Researcher: The target is the protein component of ribonuclease P from Lacihabitans, or possibly one domain of it. The binder is an 80-residue minibinder.

Target sequence: MYTSVNKKDSFGKKERIKSKKVISALFDRTSANNHSFLIYPYKVIYLTEKTETELASHFPQVLISVSKRKFKNATDRNTIKRRTKEAYRLNKIYFPQVMSLALVYVANEILDYLVLEKAMKSVLGRLEKETR

Starting binder: DEQEELKERLADEYSAILIKRLSKYSPKEARRKRAFYYSFFERKVKSTPLNEESKEEILDFIDAVMDLFLEFLEEEEEED

Co-folded model of the target and the binder:
Amino acid sequence: MYTSVNKKDSFGKKERIKSKKVISALFDRTSANNHSFLIYPYKVIYLTEKTETELASHFPQVLISVSKRKFKNATDRNTIKRRTKEAYRLNKIYFPQVMSLALVYVANEILDYLVLEKAMKSVLGRLEKETR
Amino acid sequence: DEQEELKERLADEYSAILIKRLSKYSPKEARRKRAFYYSFFERKVKSTPLNEESKEEILDFIDAVMDLFLEFLEEEEEED
């Protein structure tokens, strides 16, 4: 247990700045390292990084978003996220140049796993082609 | 053509503004600001010459960016 009750900004501020830089880079439209494309039902946004860092040897961090406006039931959103994570895990390949990968689910209904997996294979194939 | 280019440009601009604004807050404060910034961008999108389908797409994208940003910050703090 950490008991430093008056350190309101020190710990969270450092972690927030690091995370903010990653998230900001992921959505910074002026960066040559920010890329996006659409392969239904996914809008794909990814951040590339120089390959000479030790962090470039890790798998990309995968972030998945499902609209609360379209899917008000948390169980439904979690189902879509789990199916998407499973399709990614079963078909992923190494992307040493991809630091972060965001998958935005844009369909208006919960699609069957096989549909999601076909789309995921296309997403990963395009990522491989674009990041060689 | 012109509609698609405007839609993509505005989606990029609005998401960049959103992240910049939310980055000023702690994760808990940013979560409290979600409804405010959604309404802010809803008003900006309403004033554009885009068709209703494109406006809805931008707002869905803004909502998704809010989810990603807030979820990412919470996971970093909780270490789960």
């Amino acid at each position: 247990m950490y008991t430093s009750v008056n350190k309101k900004d020190s710990f969270g501020k450092k972690e927030r700045i690091k995370s903010k830089k990653v998230i900001s880079a992921l959505f910074d439209r002026t960066s040559a390292n920010n890329h996006s494309f659409l392969i239904y039902p996914y809008k794909v946004i990814y951040l590339t990084e120089k390959t000479e860092t030790e962090l470039a040897s890790h798998f990309p961090q995968v972030l998945i978003s499902v609209s609360k406006r379209k899917f008000k039931n948390a169980t439904d959103r979690n189902t879509i996220k789990r199916r998407t994570k499973e399709a990614y895990r079963l078909n992923k390949i190494y992307f040493p140049q991809v630091m972060s990968l965001a998958l935005v689910y844009v369909a208006n209904e919960i699609l069957d796993y096989l549909v999601l997996e076909k789309a995921m294979k296309s997403v990963l194939g395009r990522l491989e082609k674009e990041t060689r | 053509d012109e509609q698609e280019e405007l839609k993509e440009r505005l989606a990029d601009e609005y998401s960049a503004i959103l992240i910049k604004r939310l980055s000023k807050y702690s994760p808990k404060e940013a979560r409290r600001k979600r409804a405010f910034y959604y309404s802010f961008f809803e008003r900006k999108v309403k004033s554009t010459p885009l068709n209703e389908e494109s406006k809805e797409e931008i707002l869905d994208f803004i909502d998704a960016v809010m989810d990603l940003f807030l979820e990412f910050l919470e996971e970093e703090e909780e270490e789960d």

What is the site like?

Modeller: It spans helices, strands and loops, mixing hydrophobic side chains with many lysines and arginines. Every structure and outcome here is predicted computationally, with no binding measurements behind it. Each round mutates the template, meaning the best binder so far, and the contact partners we name belong to the target.

Researcher: The starting binder has no reliable pose, so its contacts are unknown. How would you characterise the impact of aspartate 60 to serine, in helix 3, on the bound state?

Modeller: The predicted bound state is stabilised, and this becomes the template. A defined pose emerges with Ser60 against the target's Lys70, though that contact hardly explains the gain.

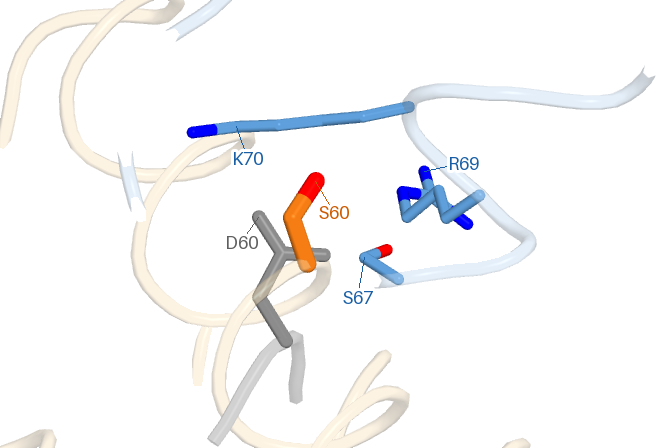
Aspartate 60 to serine, with the old side chain gray, the new one orange, and target Ser67, Arg69 and Lys70 blue. Here and below, any dashes link polar atoms that lie close in one sampled model; the description keeps to bonds found in a majority of the models.

Researcher: In helix 3, binder Asp63 hydrogen-bonds to Ser67 and the backbone of Lys68 and Arg69. Binder Phe72 contacts Ser19, Ile23, Gln61 and Leu63, while Leu73 meets Lys20. Do aspartate 63 to asparagine, phenylalanine 72 to leucine and leucine 73 to arginine reduce binding?

Modeller: Yes, predicted binding falls sharply, leaving no dependable pose. Weaker hydrogen bonds, a smaller hydrophobic anchor or a positive charge beside target Lys20 could each be responsible.

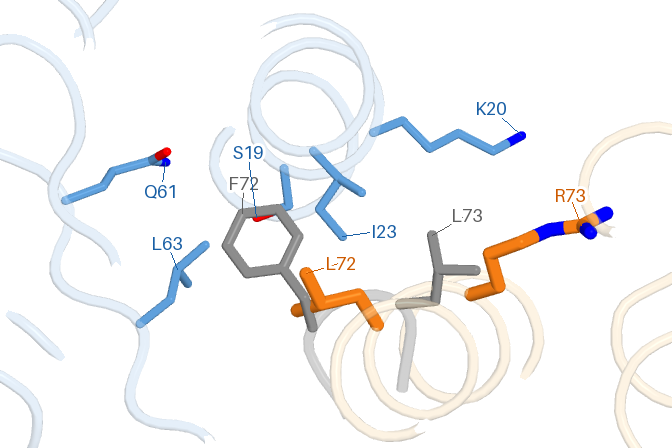
Phenylalanine 72 to leucine and leucine 73 to arginine, near target Lys20, Ile23 and Leu63.

Researcher: On the same helix, Leu59 grazes target Arg69 and Phe69 rests on Ile23. Would leucine 59 to isoleucine with phenylalanine 69 to methionine be worth keeping?

Modeller: No, modelled binding declines greatly and the placement becomes uncertain. Perhaps the aromatic ring is missed, or the beta-branched isoleucine suits the helix less well.

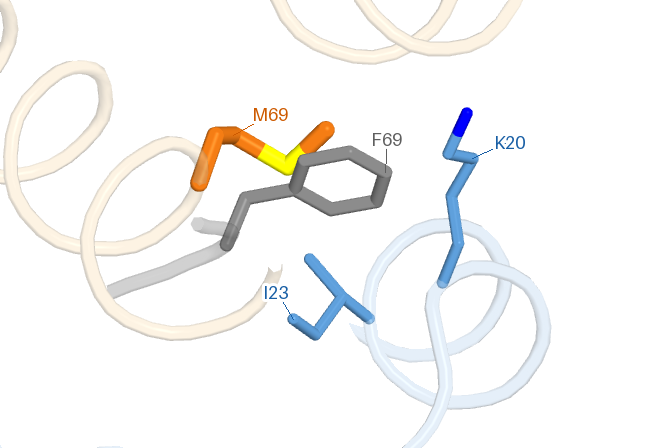
Phenylalanine 69 to methionine, beside target Lys20 and Ile23.

Researcher: Binder Glu42, in helix 2, has no persistent contact. Does glutamate 42 to lysine favour or disfavour binding?

Modeller: It does neither in the prediction, so the template stays. Lysine finds no steady partner either, probably why the charge reversal is tolerated.

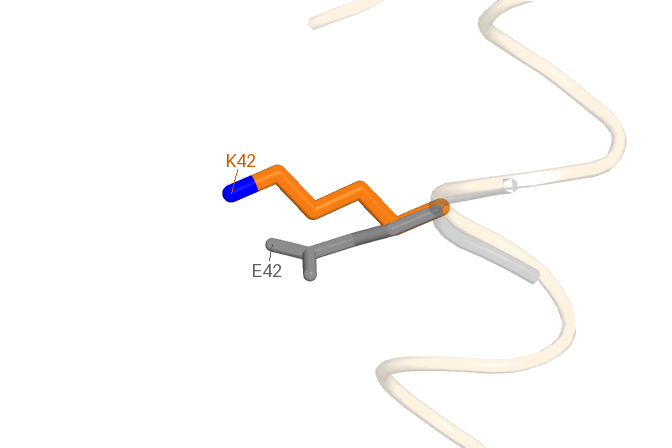
Glutamate 42 to lysine, with the old binder overlaid on the new pose and no target residue near enough to draw.

Researcher: Binder loop residue Ser26 brushes Lys20, as Leu59 does Arg69. With serine 26 to glutamine and leucine 59 to tyrosine, does the binder hold on more tightly?

Modeller: Seemingly not; its predicted grip stays similar, and neither is kept. Gln26 has no lasting contact and Tyr59 only skims target Arg69, suggesting both are peripheral.

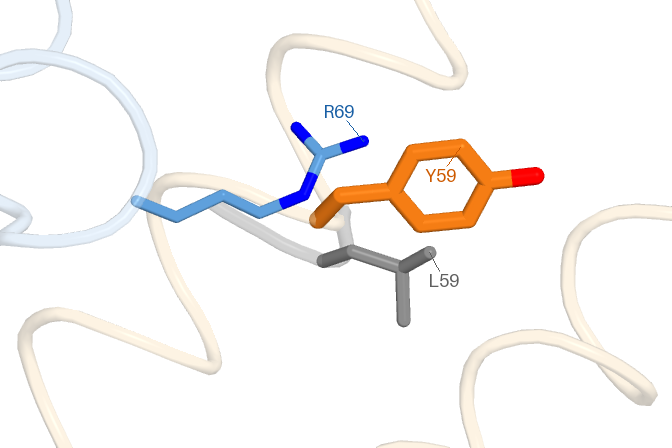
Leucine 59 to tyrosine, near target Arg69.

Researcher: Binder Leu73 lies against Lys20. How does leucine 73 to methionine affect the bound state?

Modeller: The computed bound state is essentially unaltered, and the template stands. Met73 loses that contact while binder Ser60 gains a hydrogen bond to Lys70, possibly offsetting it.

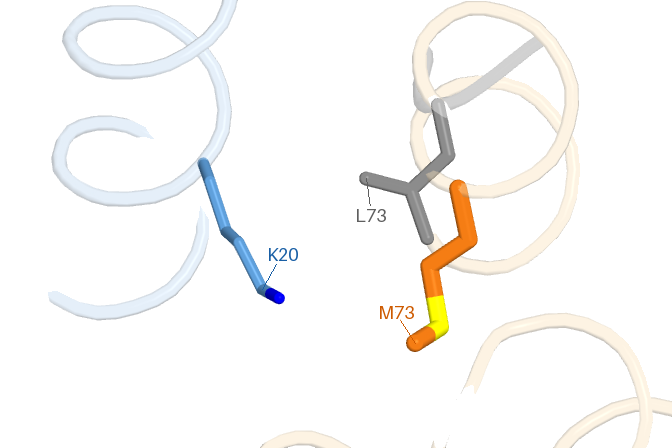
Leucine 73 to methionine, near target Lys20.

Researcher: Binder Ala64 touches Ser67 and makes a backbone hydrogen bond to Ser65. Phe72 covers target Ile23 and Leu63, and Glu75, just past helix 3, has no steady partner. Do alanine 64 to glutamate, phenylalanine 72 to tryptophan and glutamate 75 to serine reduce binding?

Modeller: Yes, a large loss is predicted, with no trustworthy pose. Bigger side chains at 64 or 72 may crowd the interface.

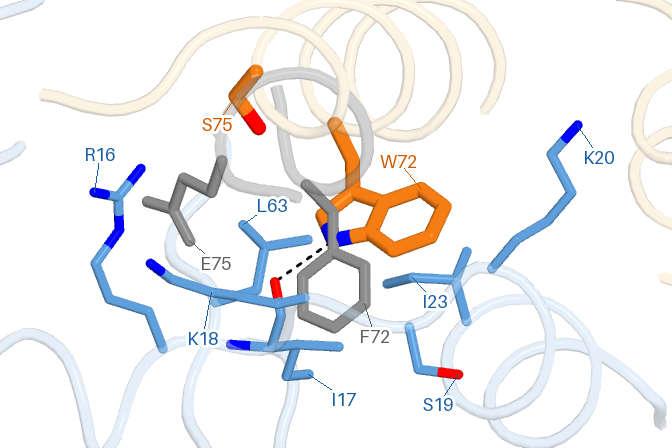
Phenylalanine 72 to tryptophan and glutamate 75 to serine, near target Arg16, Ser19, Ile23 and Leu63.

Researcher: Binder Ser60 contacts Lys70, and Leu73 contacts Lys20. Would serine 60 to aspartate with leucine 73 to threonine be worth keeping?

Modeller: Yes, predicted binding improves greatly, giving a new template. Asp60 forms salt bridges with target Arg69 and Lys70. Thr73 still meets Lys20, which gains a backbone hydrogen bond with binder Ser23. The charge pairing looks favourable, but the starting binder also has Asp60. Thr73 is the only difference from that design, so it accounts for the gain over the start, although its own contact does not show why.

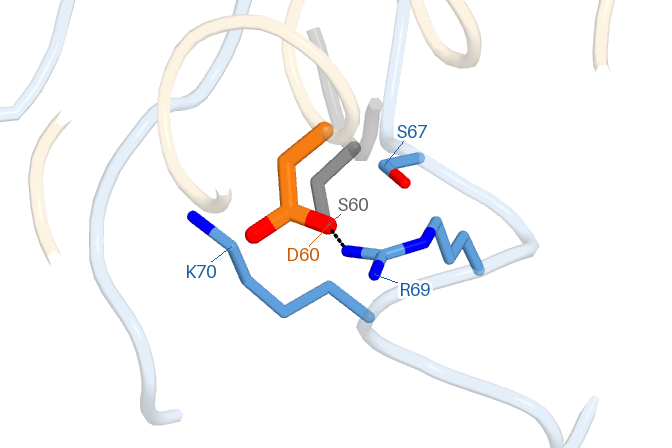
Serine 60 to aspartate, beside target Ser67, Arg69 and Lys70.

Researcher: Binder Asp12, in helix 1, forms a salt bridge with Lys43, and Thr73 touches Lys20. Comment on whether aspartate 12 to tryptophan with threonine 73 to tyrosine favours binding.

Modeller: The pair strongly disfavours modelled binding. Trp12 spreads over target residues including Phe27, Arg29 and Ile45, but the salt bridge goes. Tyr73 scarcely reaches Lys20, and binder Ser23 loses its hydrogen bonds. The added contacts apparently cannot replace those lost.

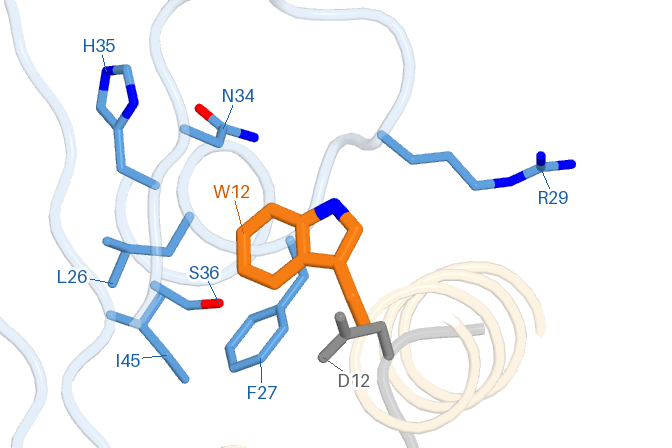
Aspartate 12 to tryptophan, among target Leu26, Phe27, Arg29, Ser36 and Ile45.

Researcher: Along binder helix 1, Asp12 pairs with Lys43, Ala16 touches Arg29, and Ser23 hydrogen-bonds to Lys20 and Ser24. Do aspartate 12 to glutamate, alanine 16 to phenylalanine and serine 23 to asparagine tighten the hold?

Modeller: Seemingly not; the expected grip is similar, so none is adopted. Phe16 lies across target Asp28, Arg29 and Thr30, and Asn23 still bonds to Ser24, but Glu12 loses the salt bridge. Gains and losses may cancel.

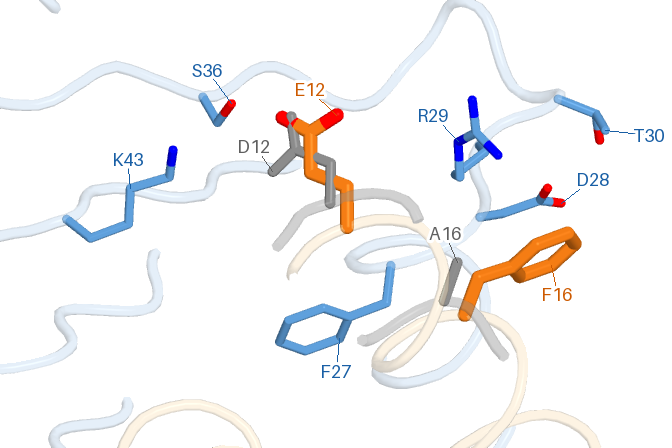
Alanine 16 to phenylalanine and aspartate 12 to glutamate, near target Asp28, Arg29, Thr30 and Lys43.

Researcher: Binder Ala16 meets Arg29, Ile19 covers Ile23 and Phe27, and Asp60 pairs with Arg69 and Lys70. What do alanine 16 to proline, isoleucine 19 to methionine and aspartate 60 to tyrosine do to the bound state?

Modeller: It is severely destabilised in the prediction, with no settled pose. Proline probably disrupts helix 1, and tyrosine cannot form salt bridges, but the effects are inseparable here.

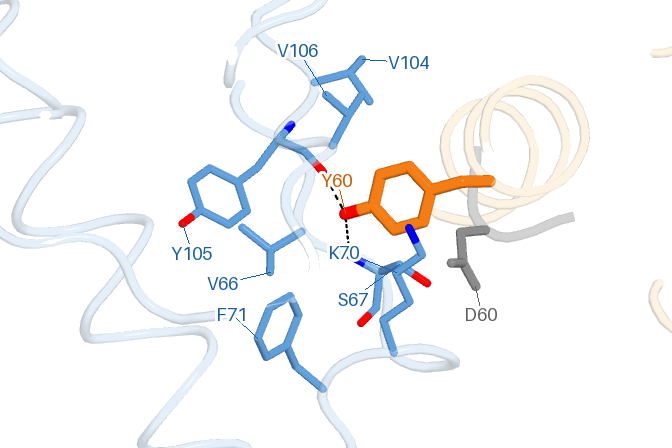
Aspartate 60 to tyrosine, near target Val66, Lys70, Phe71 and Val106.

Researcher: Binder loop residue Tyr25 makes a backbone hydrogen bond to Lys20, and Asp60 has its salt bridges. Do tyrosine 25 to leucine and aspartate 60 to proline reduce binding?

Modeller: Yes, they reduce computed binding. Leu25 preserves the backbone bond, whereas Pro60 merely rests against target Lys70. Lost charge and a strained helix 3 are plausible causes.

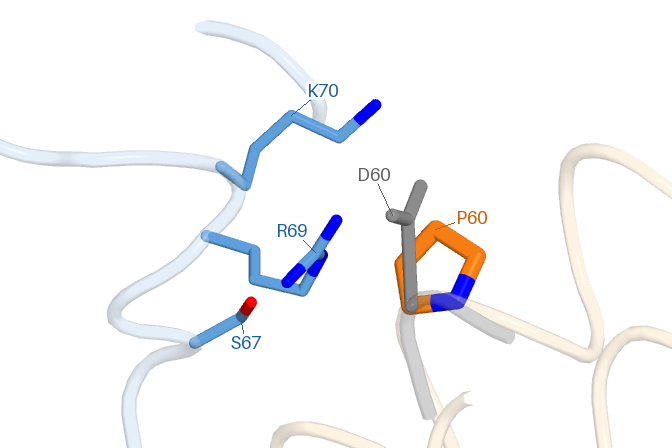
Aspartate 60 to proline, beside target Ser67, Arg69 and Lys70.

Researcher: Binder Ala16 sits against Arg29. Would alanine 16 to threonine alone be worth keeping?

Modeller: No, predicted binding declines steeply and no clear pose remains. Size alone is an unlikely cause, since phenylalanine is tolerated alongside other mutations. Threonine's branching next to the backbone may fit this helical position poorly.

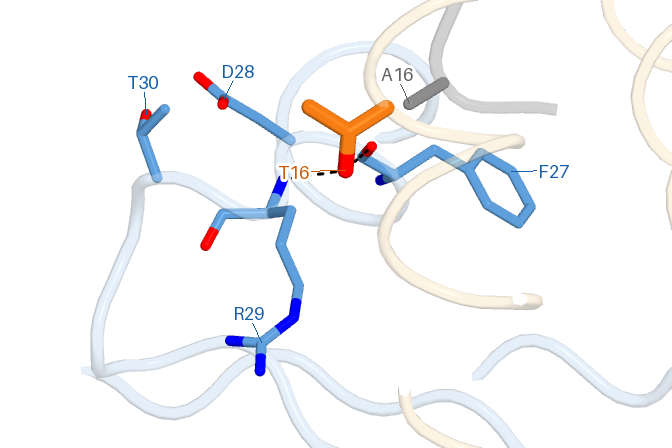
Alanine 16 to threonine, near target Phe27, Asp28, Arg29 and Thr30.

Researcher: Binder Ser15 touches Phe27, and Phe72 contacts Ser19, Ile23, Gln61 and Leu63. Does serine 15 to valine with phenylalanine 72 to glutamate favour or disfavour binding?

Modeller: It disfavours binding in the model. Val15 still meets target Phe27, while Glu72 retains only Ile23 and Leu63. Placing a charge against those hydrophobic side chains is probably costly.

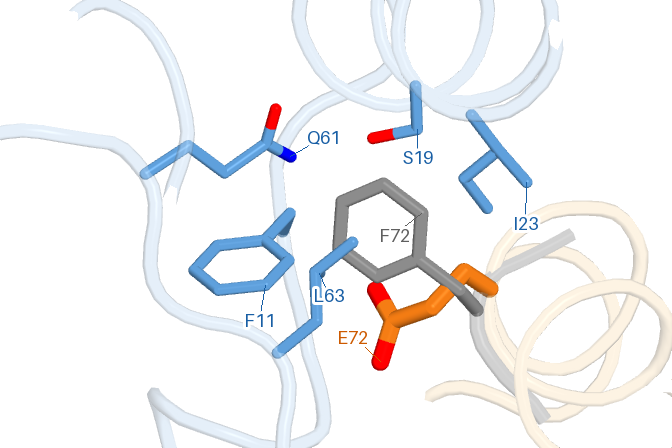
Phenylalanine 72 to glutamate, among target Ser19, Ile23, Gln61 and Leu63.

Researcher: Binder Asp63 hydrogen-bonds to the target loop from Ser67 to Arg69. Does the aspartate 63 to tryptophan variant hold on more tightly?

Modeller: Seemingly not; its predicted grip loosens. Trp63 leans on Lys68 and Arg69 without those bonds, and binder Glu56 and Asp67 lose salt bridges. The loop appears to prefer a compact hydrogen-bond acceptor.

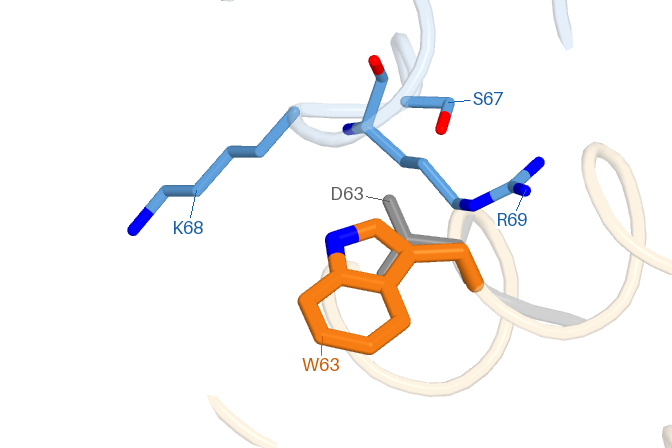
Aspartate 63 to tryptophan, beside target Ser67, Lys68 and Arg69.

Researcher: Binder Ala16 contacts Arg29, and Leu68, in helix 3, nestles against Phe27, Leu63 and Ser65. How would you characterise alanine 16 to methionine with leucine 68 to tryptophan?

Modeller: The modelled bound state is greatly destabilised, and the binder cannot be placed reliably. Tryptophan may overfill leucine's space, though methionine could contribute.

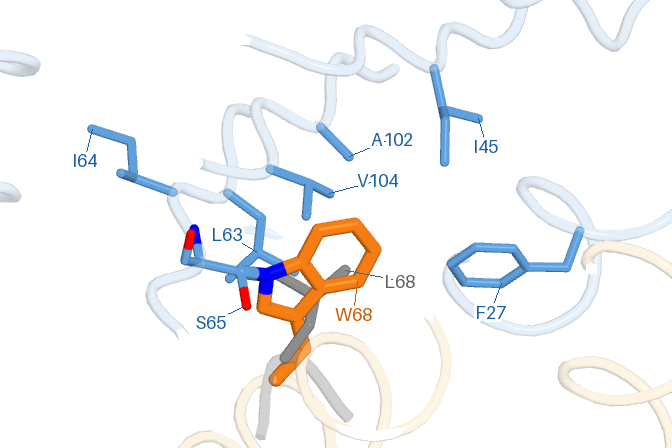
Leucine 68 to tryptophan, among target Phe27, Ile45, Leu63 and Ser65.

Researcher: Binder Ala16 rests on Arg29, while Leu59 and Glu75 just graze Arg69 and Arg16, respectively. Do alanine 16 to valine, leucine 59 to glutamine and glutamate 75 to tryptophan reduce binding?

Modeller: Yes, expected binding drops heavily, with no convincing pose. Valine branches like threonine, which fits the earlier explanation for position 16, but it is not isolated here.

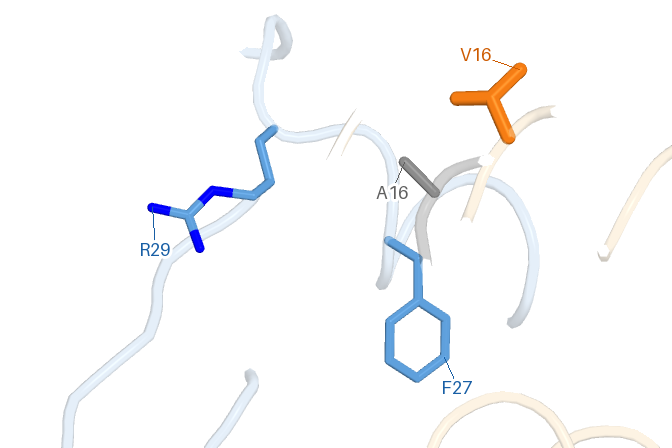
Alanine 16 to valine, near target Phe27 and Arg29.

Researcher: Binder Ser15 touches Phe27, while Ala11 in helix 1 and Glu78 in the tail lack steady contacts. Would alanine 11 to methionine, serine 15 to alanine and glutamate 78 to aspartate be worth keeping?

Modeller: Yes, predicted binding improves, and all three enter the template. Met11 reaches target Lys43, Ala15 stays on Phe27, and Asp78 remains free. Binder Glu8 gains contact with Leu38, Asp12 bonds to Ser36, and Glu56 switches from Arg69 to Lys70. Methionine's reach and alanine's nonpolar, helix-favouring character may seat helix 1 better.

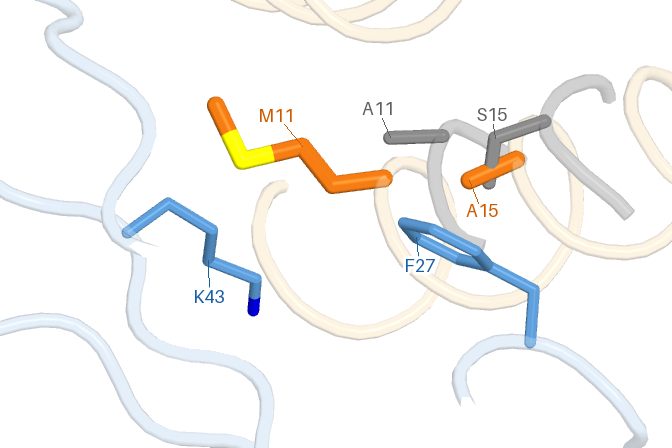
Serine 15 to alanine and alanine 11 to methionine, beside target Phe27 and Lys43.

Researcher: Binder Ser23 hydrogen-bonds to Lys20 and Ser24, and Asp67, in helix 3, to the backbone of Lys68. Comment on whether serine 23 to aspartate with aspartate 67 to glutamine favours binding.

Modeller: The pair favours computed binding and joins the template. Asp23 keeps the hydrogen bonds and adds packing against target Lys20, whose charge may suit it. Gln67 touches Lys68 without the hydrogen bond, and binder Ala64 gains contact with Val66. Either mutation could supply the benefit.

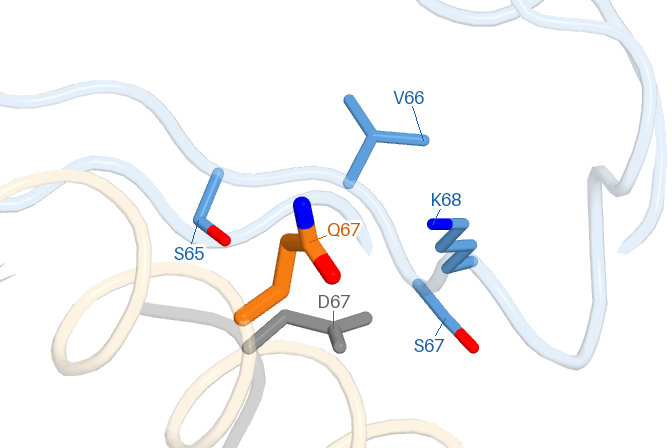
Aspartate 67 to glutamine, near target Ser65, Val66, Ser67 and Lys68.

Researcher: Which design is best overall?

Modeller: This latest template, which differs from the start by Met11, Ala15, Asp23, Gln67, Thr73 and Asp78. It is predicted to bind far better, with a confidently modelled interface.

Its sequence is: DEQEELKERLMDEYAAILIKRLDKYSPKEARRKRAFYYSFFERKVKSTPLNEESKEEILDFIDAVMQLFLEFTEEEEDED

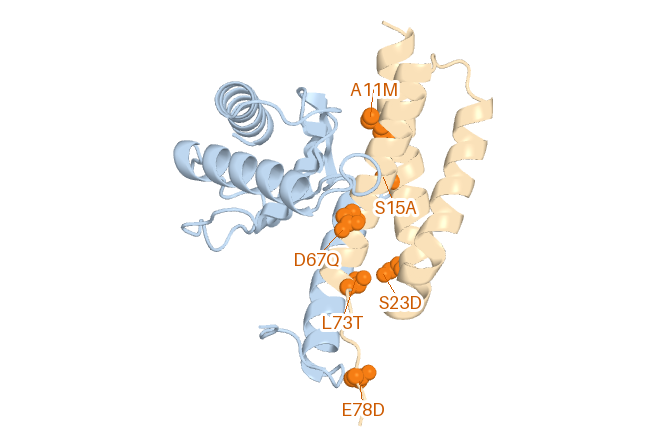
The final complex, with the target pale blue, the binder pale orange, and side chains that differ from the start as orange spheres.

Researcher: What does this target want from a binder?

Modeller: The predictions favour a hydrophobic centre formed by helices 1 and 3. Binder Ala15, Ile19, Val65, Leu68, Phe69 and Phe72 cover the patch made by target Ile23, Phe27 and Leu63. Binder Phe61 lies on Ile45, Val104 and Val106, and the small Ala64 fits against Ser65 to Ser67.

Around that centre, they favour acidic side chains: binder Asp12 for Lys43, Glu56 and Asp60 for Lys70, Glu71 for Lys81, Glu75 for Arg16, and Asp63 for hydrogen bonds to the Ser67 loop. They also favour Thr73 beside target Lys20 and, less certainly because they arrive with other mutations, binder Met11 and Asp23.

They argue against beta-branching at binder position 16, proline within the contacting helices, and trading well-paired aspartates for bulky rings. Replacing Phe72 or enlarging Ala64 or Leu68 also looks risky, though that evidence comes only from combined mutations.